# Editing a minibinder against an archaeal DUF4258 protein

A histidine, whose ring can both give and accept hydrogen bonds, sits on a helix near the start of our target, a DUF4258 domain-containing protein from Archaea. Lysine and arginine side chains follow it along the helix, and nearby strands carry a mix of greasy and charged residues.

The target sequence: MKTVYSDHALKRMKQRGITELEIQHVLSHPSYVKKSFEGRKEAVGNIQNRTIKVVFFETENYIKVVTLI

The starting design, an 80-residue helical minibinder: SNYTFSEMLKRFRDAWDEMVRIAANGGTVDQLRRVFDSLEADARAFMRARPEAAWVIQEELNAFREDFEQIVAIVRAQNQ

Co-folded model of the target and the binder:
């Protein structure tokens, strides 16, 4: 399954020095996942000794990363 | 006006781009503060209108405030 990044997510990654590989690691091996708003989910994990929340949604063809916090 | 969630996230991106332009063009801390205050007002209005998404926007605002404080420090250093 492919991962697609919104413009907002890409900008946040650049601002925070977070790579696509680190985001893909959190999506693949989250500490936990919970429901968010309007069909979105939150994958929670650690990147660079920080807790990071990845807000995303899934379709049958791809995962879209909306933002990271 | 009423932002959708995606439009609100774009509002954050546009505010940051404006801060970068201010810093790059020899602007002032007061100019940065005005951009930040305008964004915060819009974000808080969104949170009142869309309480189901408010926690995400609050986290975006918290992160933006940290970024704002960093760019203020850069601008102050440039003016020394």
């Amino acid at each position: 399954m492919k991962t697609v990044y919104s413009d907002h997510a890409l900008k946040r990654m650049k601002q925070r020095g977070i790579t696509e590989l680190e985001i893909q690691h959190v999506l693949s091996h989250p500490s936990y996942v919970k429901k968010s708003f309007e069909g979105r989910k939150e994958a929670v994990g650690n990147i660079q000794n920080r807790t990071i929340k990845v807000v995303f949604f899934e379709t049958e063809n791809y995962i879209k990363v909306v933002t990271l916090i | 006006s009423n932002y959708t969630f995606s439009e609100m996230l774009k509002r954050f991106r546009d505010a940051w781009d404006e801060m970068v332009r201010i810093a790059a063009n020899g602007g002032t801390v007061d100019q940065l503060r005005r951009v930040f205050d305008s964004l915060e007002a819009d974000a808080r209005a969104f949170m009142r209108a869309r309480p189901e998404a408010a926690w995400v926007i609050q986290e975006e605002l918290n992160a933006f405030r940290e970024d704002f404080e960093q760019i203020v420090a850069i601008v102050r250093a440039q003016n020394q």

Nothing here is measured in a lab: structures and binding effects alike are computational predictions. Each design is compared with the parent sequence, meaning the best one so far, and every edit is to the binder.

1. Do L9N in helix 1 and E60S in helix 3 make a better binder? The starting design has no reliably modelled position on the target, so we cannot say what either old residue touches. No, the prediction is a worse one. This design trades away a greasy side chain and a negative charge, and it cannot be placed reliably either, leaving no contacts to explain the drop.

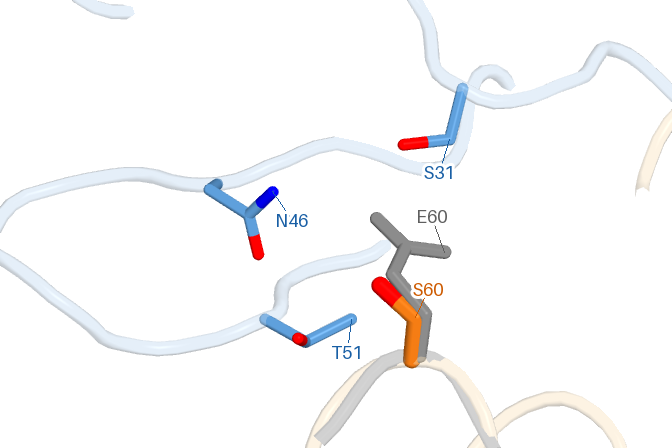
E60S near target S31, N46 and T51, with the old binder laid onto the new pose, the old side chain in gray, the new one in orange and target residues in blue. Only one of the repeated predictions is pictured each time, with dashes for its possible hydrogen bonds; some don't hold up in repeat predictions, and the text doesn't count them.

2. F5Q and R13N put neutral amides in place of an aromatic ring and a positive charge on helix 1, neither with a known partner. Does this design retain, exceed or fall short of the parent sequence's predicted binding? It falls short. Its position on the target remains uncertain, and so does the reason.

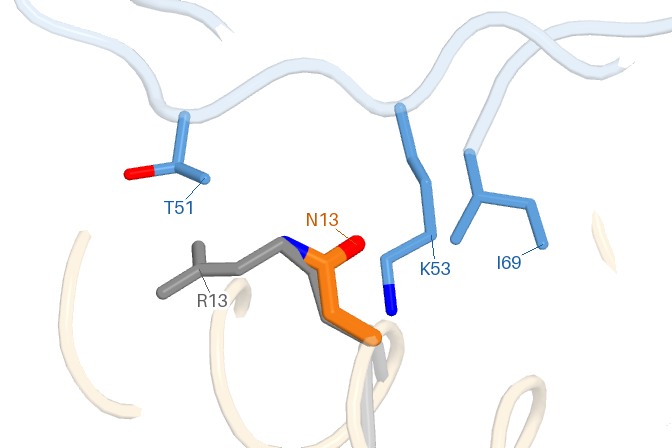
R13N near target T51, K53 and I69, with the old binder laid onto the new pose.

3. Is a design with L9F in helix 1 and E52P and D67H in helix 3, all at positions without established contacts, worth pursuing? No, it is predicted to bind worse. Proline can disturb a helix, but with three edits and no trustworthy model of the complex, that is only a guess.

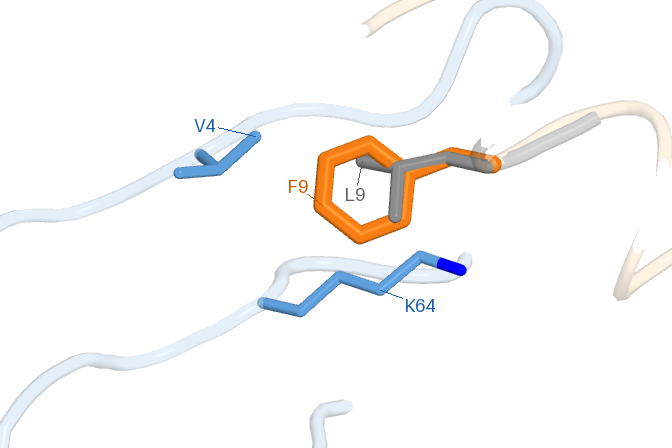
L9F near target V4 and K64, with the old binder laid onto the new pose.

4. R13D reverses a charge on helix 1, and W55H puts a smaller, more polar ring on helix 3. The old residues' partners are again unknown. Weaker or stronger? Far stronger, by prediction, and the binder now takes up a well-defined position. D13 hydrogen bonds to target H8 and rests against target H8 and K11, while H55 hydrogen bonds to target E42. An acid probably suits the target's positively charged helix better than arginine does, though either edit could be driving the gain. Both carry forward in the new parent sequence.

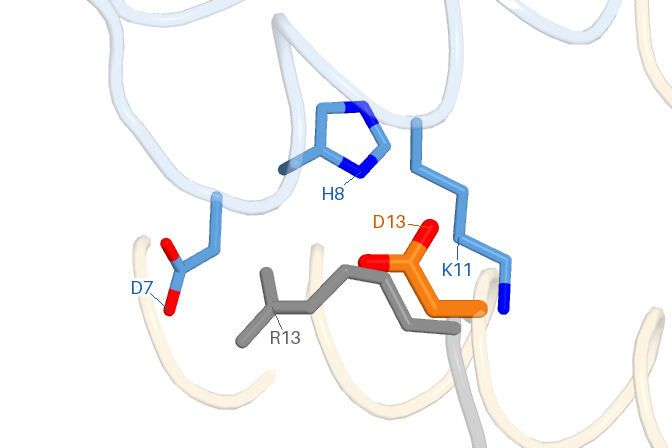
R13D beside target D7, H8 and K11.

5. Next come L9V, D13K and E52D. In the parent sequence, L9 leans on target H8, D13 meets target H8 and K11, and E52 lies against target F37, close to the like charge of target E38. Gain, loss or neutral? A large predicted loss. The binder no longer settles anywhere convincingly. A positive charge at position 13, beside target K11, is a plausible cause, but the other edits may contribute.

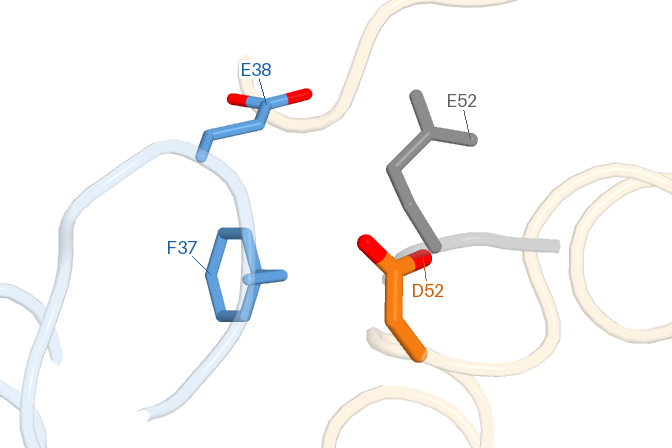
E52D beside target F37 and E38.

6. D13Y replaces the aspartate bonded to target H8, and E52Q removes the charge beside target F37 and E38. Do they make a better binder? No, the prediction is a far worse one, again with no dependable placement. Since glutamine should ease any repulsion from target E38, suspicion falls more on the bulky, uncharged tyrosine.

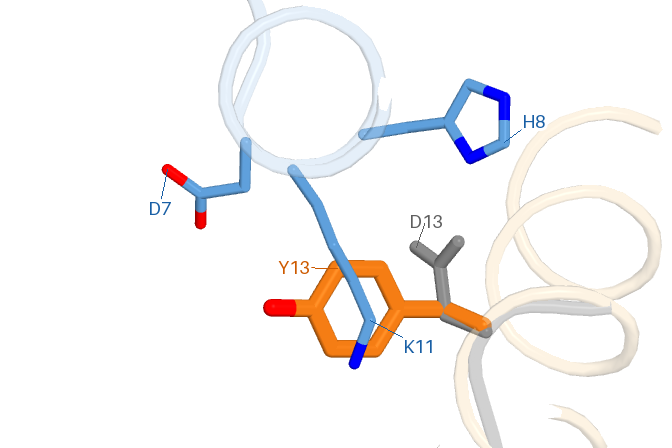
D13Y near target D7, H8 and K11, with the variant laid onto the earlier design's pose.

7. D17E lengthens a helix 1 acid that forms a salt bridge with target K11. E59D shortens a helix 3 acid that bridges to target K53 and lies against target K53 and I69. Does the pair retain, exceed or fall short of the parent sequence's computed binding? It exceeds it, and both edits are kept. E17 and D59 hold the same salt bridges, and D59 still touches target I69. With the charges unchanged, the benefit may come from better-matched reach or from glutamate's greater liking for a helix at position 17.

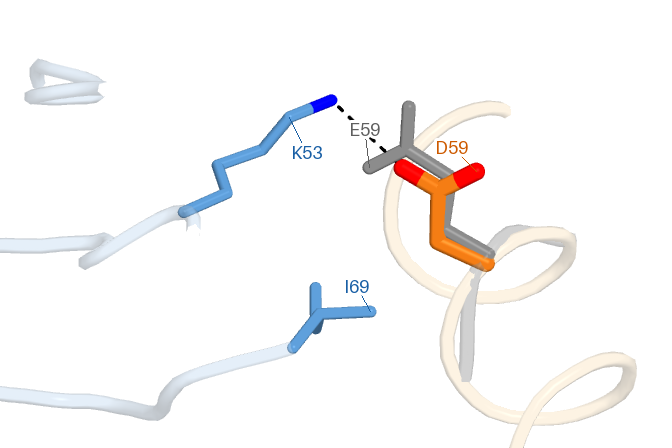
E59D beside target K53 and I69.

8. L9T and A53I both introduce side chains that branch next to the backbone. L9 rests on target H8 and shares a backbone hydrogen bond with it, while A53 in helix 3 sits against target F37. Is this design worth pursuing? No, it is expected to bind far worse. T9 and I53 touch the same partners, but the backbone hydrogen bond is gone. Such branching tends to suit helices less well than leucine or alanine does, and isoleucine may also crowd the target's ring.

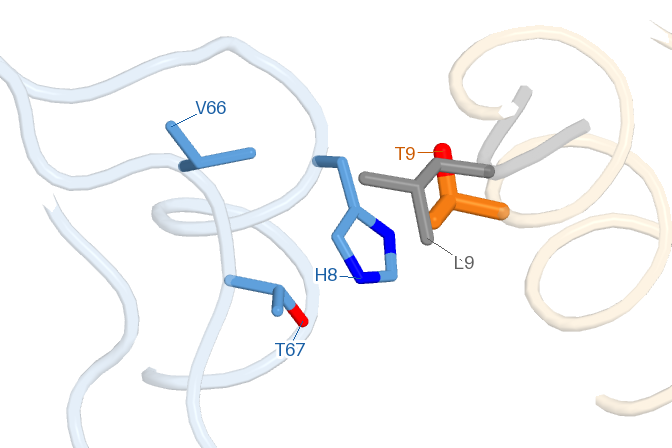
L9T beside target H8, V66 and T67.

9. Weaker or stronger: the binder with F5W and D59Y? In the parent sequence, F5 nestles against target F37 and V66, and D59 pairs with target K53 while touching target I69. Much weaker, the prediction says, and the complex loses its clear arrangement. The larger rings may not fit against the target's strands, and tyrosine gives up the charge needed for a salt bridge.

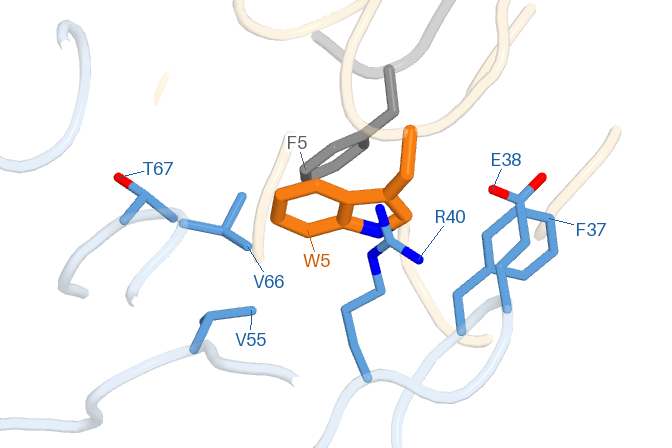
F5W among target F37, E38, R40, V55, V66 and T67.

10. D59T takes away the acid facing target K53, and A63S adds a hydroxyl to a helix 3 residue that only grazes target R12 and R16. Is that a gain, a loss or neutral? A large computed loss. T59 still touches target I69 but has no salt bridge. S63 gains a hydrogen bond to target R12, the binder's D67 loses its bridge to target R16, and packing shifts around binder residues 52, 56 and 60. The new hydrogen bond apparently cannot make up for these combined changes.

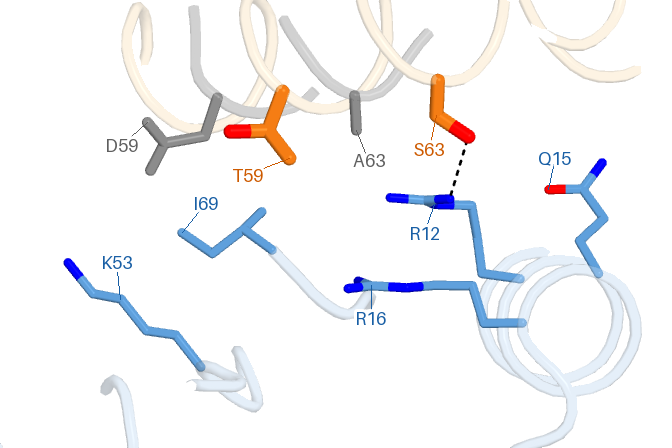
D59T and A63S with target R12, Q15, R16, K53 and I69.

11. Do E52G, F64S and I71Q, all in helix 3, make a better binder? E52 now only brushes target F37, and neither F64 nor I71 keeps up any contact with the target. Yes, they are predicted to, and all three join the parent sequence. G52 still brushes target F37, S64 just reaches target R12, and Q71 has no lasting partner, so the contacts do not explain the gain. Removing an acid near target E38 is one possibility, though no design tests that alone.

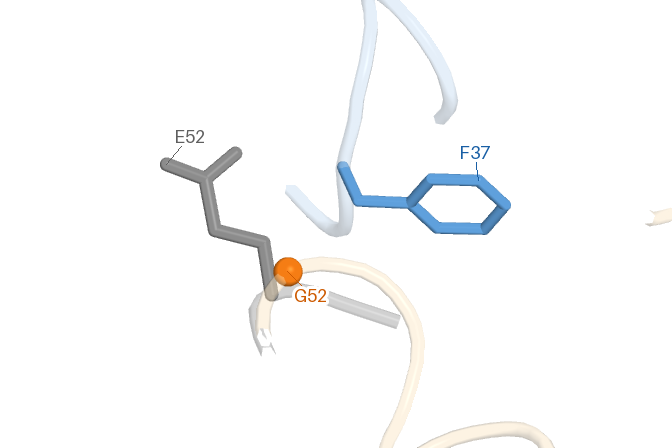
E52G beside target F37.

12. W16H shrinks a helix 1 ring lying against target Q15, and V56K puts a charge where a helix 3 valine meets target F37. Does predicted binding hold, rise or fall short? It falls far short. H16 hardly reaches target Q15. K56 touches target F37 and V55 and forms a salt bridge with target E42, but the binder's H55 loses its hydrogen bond and packing with target S36, and L9 loses its backbone bond to target H8. A new salt bridge seems to be poor compensation when the surrounding fit suffers.

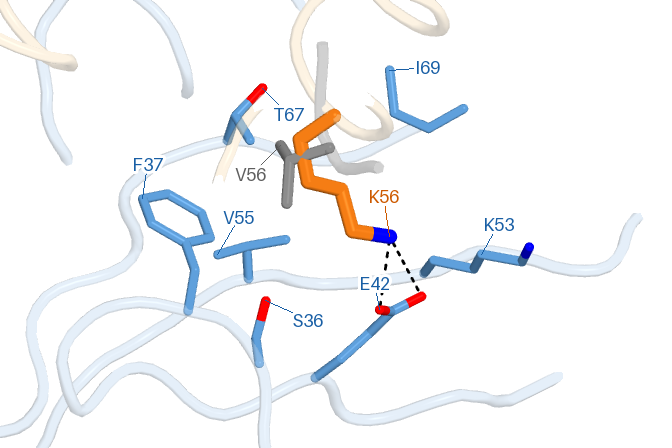
V56K among target S36, F37, E42, K53, V55, T67 and I69.

13. E60D and D67T alter two helix 3 acids. E60 hydrogen bonds to target H8 and T67 and bridges to target R12, while D67 bridges to target R12 and R16 and hydrogen bonds to target Q15. Is this design worth pursuing? Not for binding, which is predicted to be about the same, so the parent sequence stays. D60 keeps its links to target H8 and R12, but the new threonine only skims target Q15. The binder shifts, separating H55 from target S36 and breaking the bridge from D59 to target K53. In return, W16 settles against target H8 and R12, and the binder's R50 pairs with target E38, which may balance the losses.

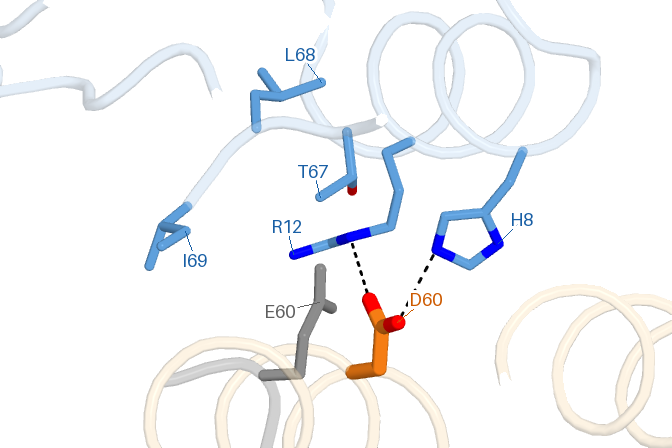
E60D among target H8, R12, T67, L68 and I69.

14. L9N makes the leucine on target H8 polar, and V56F enlarges the valine on target F37. Weaker or stronger? Far weaker in the prediction. F56 spreads across target F37, V55, T67 and I69, yet H55 loses its hydrogen bonds to target S36 and E42, and D59 ends up near the like charge of target E42. N9 touches target H8 without the backbone bond. Extra bulk at position 56 may displace its polar neighbors, although losing the leucine could matter as much.

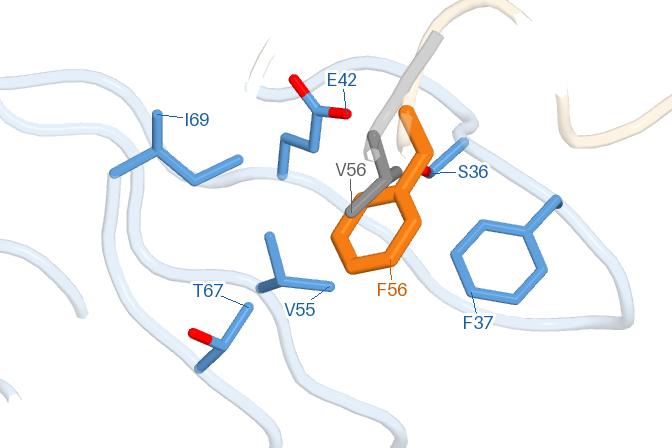
V56F among target S36, F37, E42, V55, T67 and I69.

15. D13Q replaces the aspartate at target H8 and K11 with a longer, neutral amide, and A53I enlarges the alanine against target F37. Gain, loss or neutral? A large loss in modelled binding. Q13 still touches target K11 but lets go of target H8, while I53 stays on target F37. That fits a preference for a short acid at position 13, but A53I also appears in design 8, so the blame cannot be assigned cleanly.

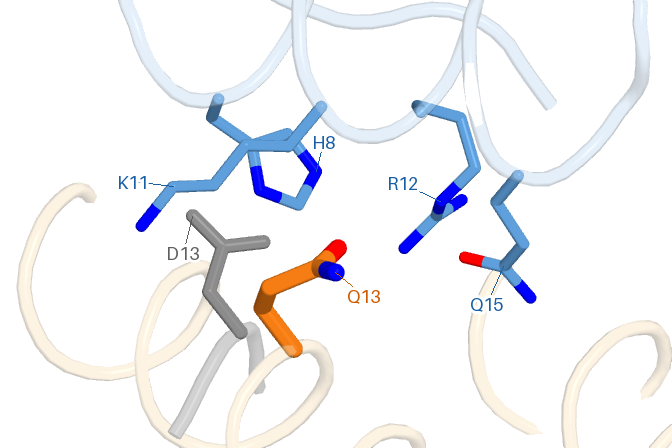
D13Q beside target H8, K11, R12 and Q15.

16. D59E restores the longer acid at target K53 and I69, and D67F puts a ring in place of the acid engaging target R12, Q15 and R16. Do they make a better binder? No, the prediction is a worse one. E59 touches target I69 without a salt bridge, and F67 finds no steady partner. Some contacts appear, including a bridge from D13 to target K11, but L9's backbone bond to target H8 and H55's hold on target S36 disappear. Lost charge pairing probably contributes, although glutamate at position 59 does reach target K53 in an earlier parent sequence.

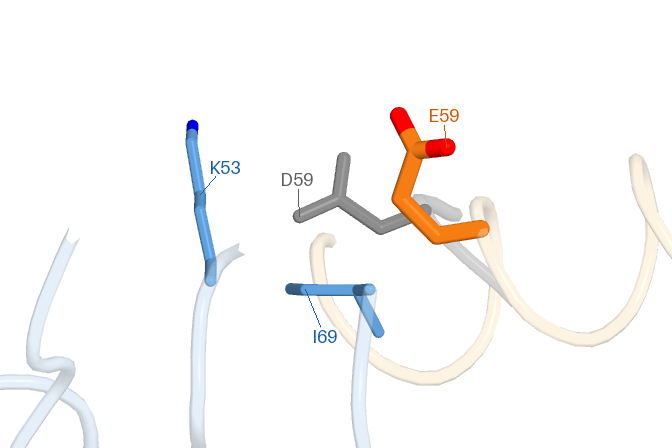
D59E beside target K53 and I69.

17. A53G removes the methyl group against target F37, and E60R reverses the charge that engages target H8, R12 and T67. Does this design retain, exceed or fall short of the parent sequence's predicted binding? It falls short by a wide margin. G53 scarcely meets target F37. R60 lies against target R12, positive beside positive, without the old hydrogen bonds, and D67 loses its bridge to target R16. Repulsion is a likely cause, and glycine may also loosen the helix.

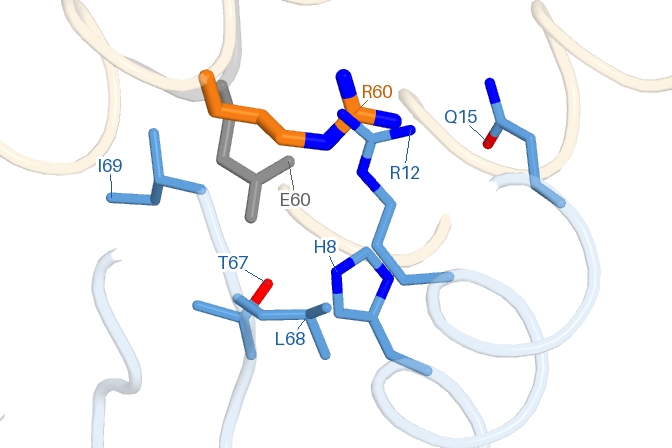
E60R among target H8, R12, Q15, T67, L68 and I69.

The best overall is design 11, which carries R13D, D17E, E52G, W55H, E59D, F64S and I71Q. It is predicted to bind far better than the start, with a confidently modelled interface.

Its sequence: SNYTFSEMLKRFDDAWEEMVRIAANGGTVDQLRRVFDSLEADARAFMRARPGAAHVIQDELNASREDFEQQVAIVRAQNQ

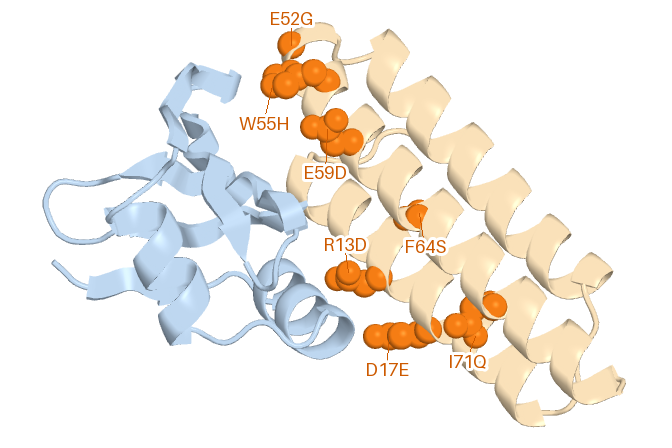
The whole final complex, with the target in pale blue, the binder in pale orange and side chains that differ from the start as orange spheres.

What does this target want from a binder? Along its positively charged helix, the predictions favor acids: D13 at target H8 and K11, E17 at target K11, and E60 at target H8 and R12, where aspartate also appears workable. D67 pairs with target R12 and R16, though one design does without it at no clear predicted cost. L9 and W16 add packing against target H8 and Q15, respectively.

On the strands, the predictions favor modestly sized nonpolar side chains around target F37, supplied by F5, A53 and V56. Polar partners sit alongside them, with H55 hydrogen bonding to target S36 and E42, and D59 pairing with target K53.

Because every design combines edits, the warnings are inferences. The predictions argue against positive charge at binder positions 13 and 60, giving up the acid at 13 or 59, replacing L9, and adding bulk at 5, 53 or 56. They favor keeping the existing hydrogen bonds and charge pairs over adding contacts that disturb them.